# Interface edits in a minibinder against a Nocardia DUF397 protein

Target sequence: MSAPDLPRIRGWFKSSWSSETQTCVEVRLGDEVVTVRDSKFIGSAEYQPVVSVAAGQWPALLELAGRRVSGEVADSVAIAVGDDGGAVISGQGVSLVYDRGEWDAFVKGVVAGEFAFG

Starting binder sequence: LRVRLILRSASEHMRTYRVETDSGYDVRAVQIPFSKGLPQYAVQVLRDGRIVENLTRERPAFDRAAIAEVAREAIERAEQ

The target is a DUF397 domain-containing protein from an unclassified Nocardia, possibly one domain of it, and the binder has 80 residues. Every structure and binding outcome described here is computed, not measured.

The site spans several target strands and loops. The binder's fifth strand pairs through the backbone of Ile51 with target Lys40 and Ile42. Binder Met14, Val30 and Ile32 meet a largely nonpolar surface that includes target Ala80, Val88 and Val97, while binder Ser9 and Ser11 lie beside target Gly82 to Asp84.

All edits are to the binder. Each mutant is built on and compared with the current lead, initially the starting design.

## 1. Positions 44 and 54

With leucine in place of Gln44 and histidine in place of Asn54, the predicted association with the target seems to hold. Leu44, on the fourth strand, rests against target Val97 as glutamine does. His54, on the fifth, preserves the packing on target Pro49 and the hydrogen bond to the target's Ser95 backbone. Both new side chains appear to fill the old roles, and the lead is unchanged.

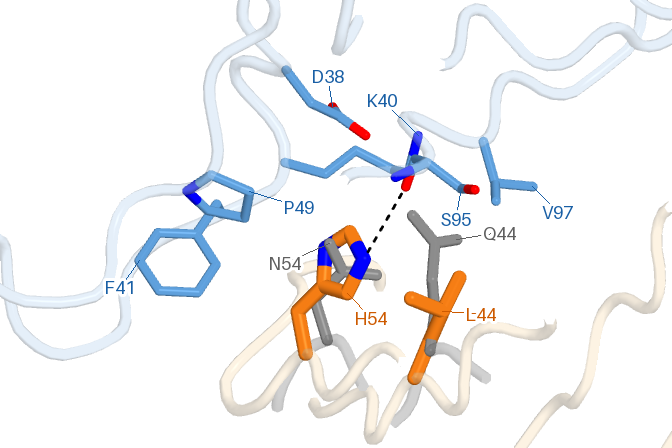
Histidine in place of Asn54 and leucine in place of Gln44 near target Pro49, Ser95 and Val97, with old side chains gray, new ones orange and target residues blue. In every panel, a dashed line is a polar contact in that particular model; the text follows the consensus of the predictions, so the two can differ.

## 2. Positions 32 and 46

With valine in place of Ile32 and methionine in place of Leu46, predicted binding stays level. The shorter third-strand valine still reaches target Val88, and methionine, like leucine, only grazes target Lys40. Binder Phe34 and Ser35 gain contacts, while Ser9 loses its hydrogen bond to target Asp84. These conservative edits are not kept.

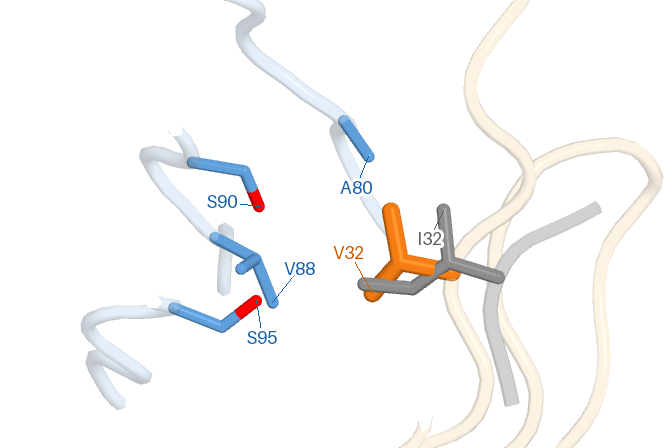
Valine in place of Ile32, with target Ala80, Val88, Ser90 and Ser95.

## 3. Position 10

The computed outcome of serine in place of Ala10 is no change in engagement of the target. Either side chain at this first-strand position makes only marginal contact with target Asp83. The hydrogen bond from binder Ser9 to target Asp84 disappears again, suggesting that it is dispensable. Alanine stays.

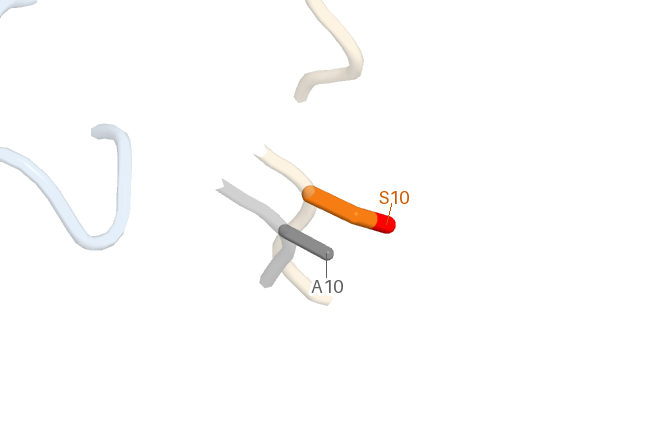
Serine in place of Ala10, with no target residue close enough to be drawn.

## 4. Positions 11 and 40

The model says that histidine in place of Ser11, together with tyrosine in place of Gln40, weakens the interface. In the current lead, Ser11 sits against target Gly82 and Asp83, and fourth-strand Gln40 hydrogen-bonds to target Ser95. The mutant cannot be placed reliably on the target and is discarded. Either ring might crowd its surroundings, but their effects cannot be separated.

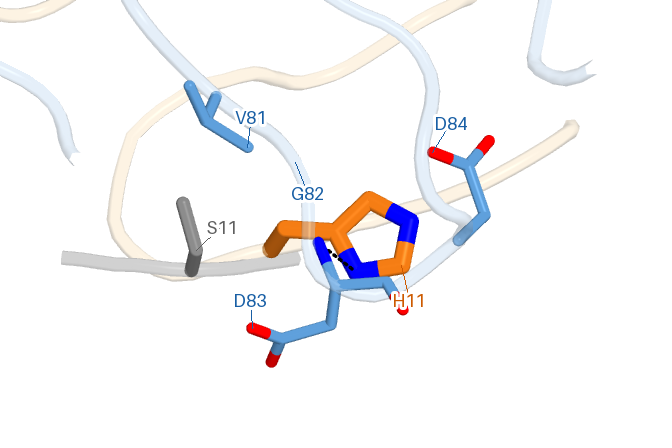
Histidine in place of Ser11, beside target Val81 to Asp84.

## 5. Position 49

Serine in place of Gly49 probably makes no difference to predicted binding. This loop position merely brushes target Thr23 and Lys40 before and after the edit, so the hydroxyl seems to find no useful partner. The lead retains glycine.

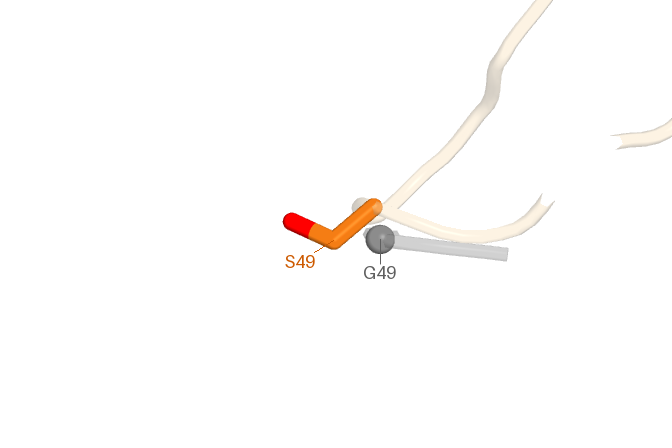
Serine in place of Gly49, with no target residue near enough to appear.

## 6. Position 54

With glutamine in place of Asn54, the modelled association seems to hold. The longer amide still lies on target Pro49 and hydrogen-bonds to the target's Ser95 backbone. The extra methylene is apparently accommodated without benefit, and asparagine remains.

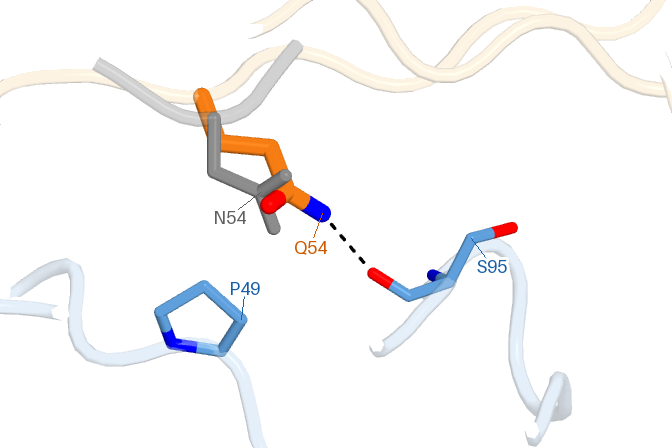
Glutamine in place of Asn54, with target Pro49 and Ser95.

## 7. Positions 49 and 54

With asparagine in place of Gly49 and phenylalanine in place of Asn54, computed binding stays about level. Asn49 turns a glancing contact into a hydrogen bond with target Thr23. Phe54 keeps the contact with target Pro49 but has no polar group to offer the target's Ser95 backbone. The gain and loss may cancel, or both may be minor. Neither edit is carried forward.

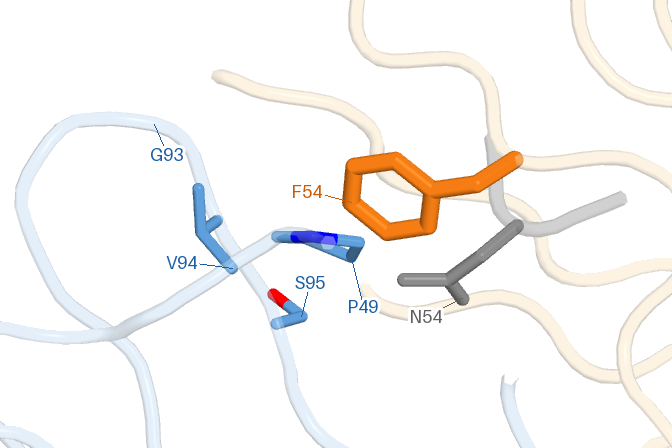
Phenylalanine in place of Asn54, with target Pro49 and Gly93 to Ser95.

## 8. Position 54

The predicted outcome of arginine in place of Asn54 is a loss of engagement. No dependable binding arrangement replaces the one in which asparagine meets target Pro49 and Ser95. Since mutants carrying histidine, glutamine or phenylalanine here hold level, bulk alone is an unlikely cause. The charge or reach of arginine may suit this uncharged spot poorly. The edit is dropped.

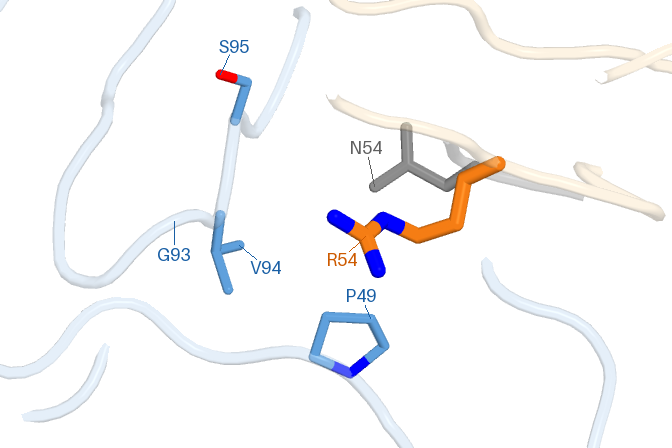
Arginine in place of Asn54, with target Pro49 and Gly93 to Ser95.

## 9. Positions 42, 52 and 54

In the model, glycine in place of Ala42, isoleucine in place of Val52 and glutamate in place of Asn54 together weaken the interface. In the current lead, Ala42 skims target Ser95 and Val97, and Val52 leans on target Ile42. The mutant's placement is uncertain. A charge at position 54 may again be unwelcome, although glycine could also loosen the fourth strand. None of these edits is retained.

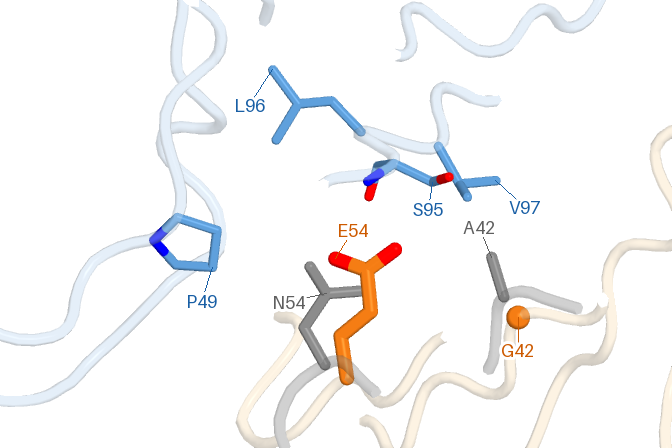
Glutamate in place of Asn54 and glycine in place of Ala42, laid onto the earlier design's pose, with target Pro49 and Ser95 to Val97.

## 10. Positions 10, 30 and 46

Glycine in place of Ala10, with alanine in place of both Val30 and Leu46, probably impairs modelled binding. Of the original residues, only third-strand Val30 makes firm contact, with target Val97. The mutant has no trustworthy pose and is set aside. Every edit removes nonpolar bulk, which could cost interface packing or stability of the binder's sheet.

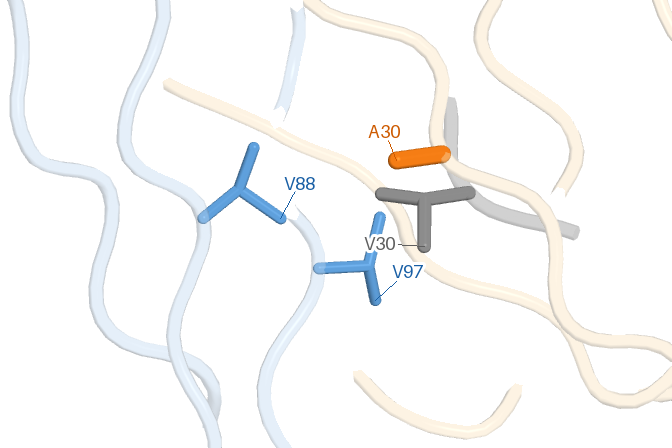
Alanine in place of Val30, with target Val88 and Val97.

## 11. Position 40

With leucine in place of Gln40, the predicted association seems to improve. Glutamine's hydrogen bond to target Ser95 is lost, and leucine only lightly touches target Ser90 and Ser95. However, binder Thr56 now hydrogen-bonds to that same Ser95, and binder Ile32 gains packing on target Ala80. The benefit may therefore be indirect, with a nonaromatic, nonpolar side chain letting its neighbors settle. This mutant becomes the current lead.

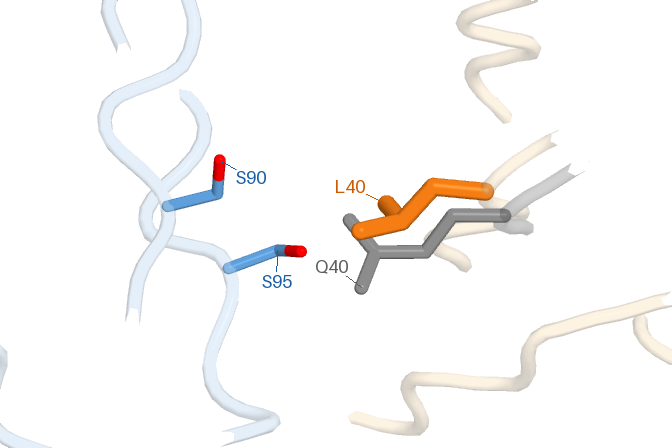
Leucine in place of Gln40, with target Ser90 and Ser95.

## 12. Positions 10, 11 and 36

With aspartate in place of Ala10, lysine in place of Ser11 and glutamate in place of Lys36, predicted binding falls sharply. In the current lead, Ser11 hydrogen-bonds to the backbone of target Val81, while Ala10 and the loop residue Lys36 lie at the fringes of target Asp83 and Glu72, respectively. The mutant finds no convincing pose and is discarded. Both new acids could be repelled by these acidic neighbors, and lysine may be too long for position 11.

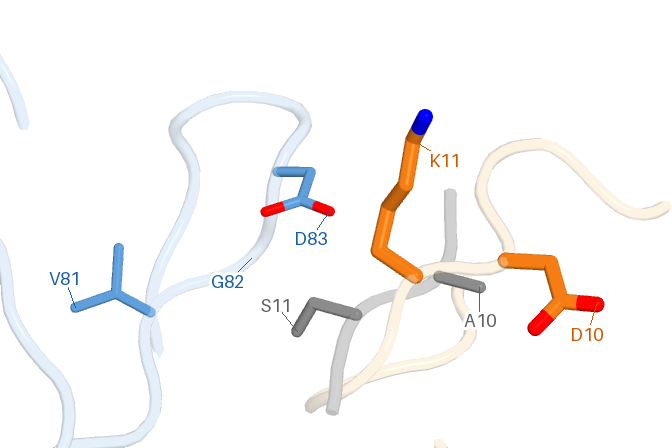
Lysine in place of Ser11 and aspartate in place of Ala10, with target Val81 to Asp83.

## 13. Positions 28, 36 and 46

The computed outcome of phenylalanine in place of Arg28, glutamate in place of Lys36 and valine in place of Leu46 is a large loss of engagement. In the current lead, Arg28 and Lys36 just reach target Asp99 and Glu72, respectively, and Leu46 rests on target Lys40. The mutant's pose is unresolved, and the lead stands. Glu36 is shared with the preceding mutant, which suggests charge repulsion without isolating it.

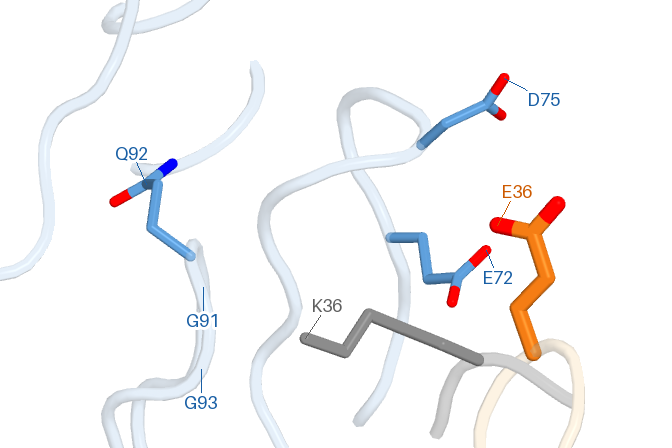
Glutamate in place of Lys36, with target Glu72, Asp75 and Gly91 to Gly93.

## 14. Positions 50, 51 and 53

The model says that methionine in place of Arg50, leucine in place of Ile51 and methionine in place of Glu53 strengthen the interface. All lie on the fifth strand. Met50 keeps arginine's contacts with target Lys40 and Ile42 and adds target Thr23, while removing a positive charge beside that lysine. Leu51 preserves the backbone pairing, and Met53 reaches target Tyr47, where glutamate has no stable partner. Broader nonpolar contact is a plausible cause, though no single edit can be credited. All are carried into the new lead.

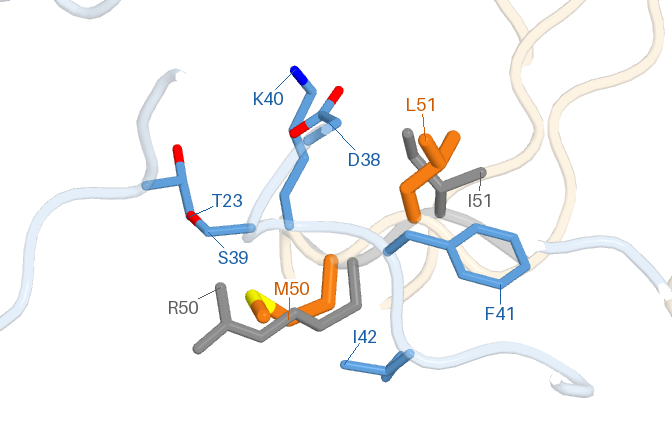
Leucine in place of Ile51 and methionine in place of Arg50, with target Thr23 and Asp38 to Ile42.

## 15. Positions 33 and 51

Arginine in place of Pro33, with valine in place of Leu51, probably improves predicted binding by a wide margin. Neither residue at loop position 33 makes lasting contact with the target. Valine keeps leucine's backbone pairing and its packing on target Lys40 and Phe41. Elsewhere, binder Ser11 gains contact with target Gly82 and the Val81 backbone, and binder Phe34 with target Ser70. The edited residues' own contacts do not explain the gain, which may reflect a freer loop or a better-seated strand. This mutant becomes the current lead.

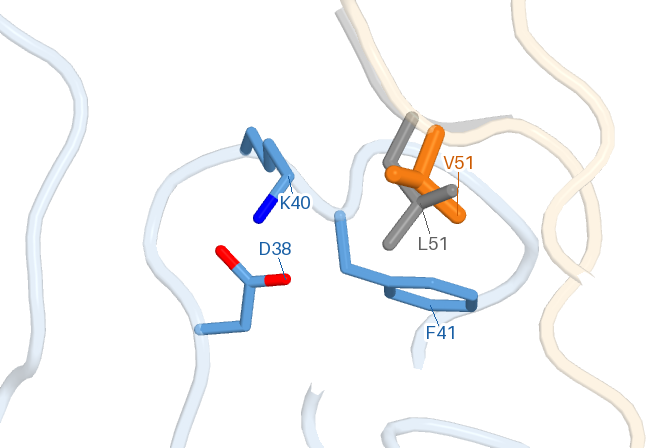
Valine in place of Leu51, with target Asp38, Lys40 and Phe41.

## 16. Positions 17 and 51

With phenylalanine in place of Tyr17 and leucine in place of Val51, the modelled association seems to deteriorate. Second-strand position 17 stays clear of steady target contact, and position 51 keeps its partners. Yet binder Phe34, Met50 and Asn54 lose contact with target Ser70, Thr23 and Phe41, respectively. Together with the preceding mutant, this suggests that compact valine seats the strand better than leucine, although an effect of position 17 cannot be excluded. The lead is unchanged.

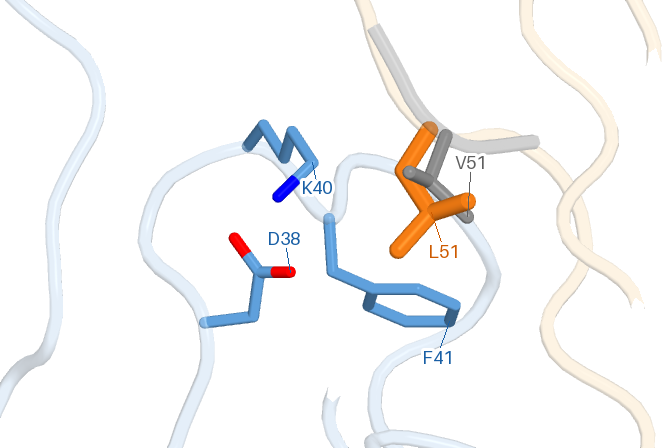
Leucine in place of Val51, with target Asp38, Lys40 and Phe41.

## Final design and target preferences

The best design overall is mutant 15, with a confidently modelled interface and much better predicted binding than the start. It carries arginine in place of Pro33, leucine in place of Gln40, methionine in place of both Arg50 and Glu53, and valine in place of Ile51.

Final binder sequence: LRVRLILRSASEHMRTYRVETDSGYDVRAVQIRFSKGLPLYAVQVLRDGMVVMNLTRERPAFDRAAIAEVAREAIERAEQ

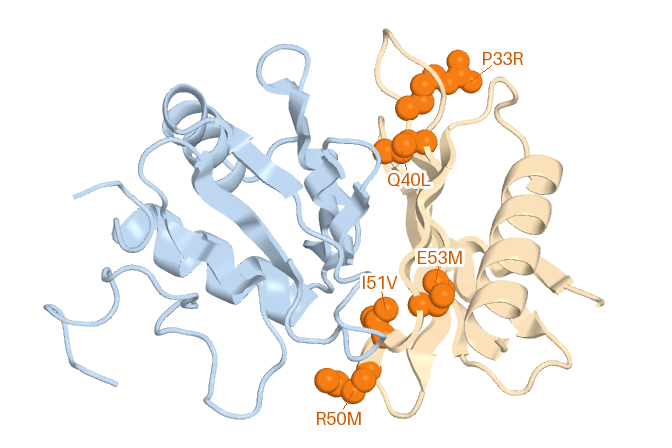
The final complex, with the target pale blue, the binder pale orange and side chains that differ from the start shown as orange spheres.

The predictions favor a binder strand that pairs with target Lys40 and Ile42, with a compact valine at position 51 flanked by nonpolar Met50 and Val52. Further along, position 54 suits a neutral residue over target Pro49, and both Asn54 and Thr56 hydrogen-bond to the target's Ser95 backbone. Hydrophobic binder residues at 14, 30, 32 and 34 cover the surface formed by target Ala78, Ala80, Val88 and Val97. A small serine at binder position 11 fits against the target's Val81 backbone. Leucine is preferred to glutamine at binder position 40, the only gain traced to a single edit.

The predictions disfavor arginine at binder position 54. Less certainly, because these edits occur only in combinations, they also argue against glutamate at 54, acidic residues at 10 and 36, large side chains at 11, tyrosine at 40, and trimming the nonpolar side chains at 30 and 46.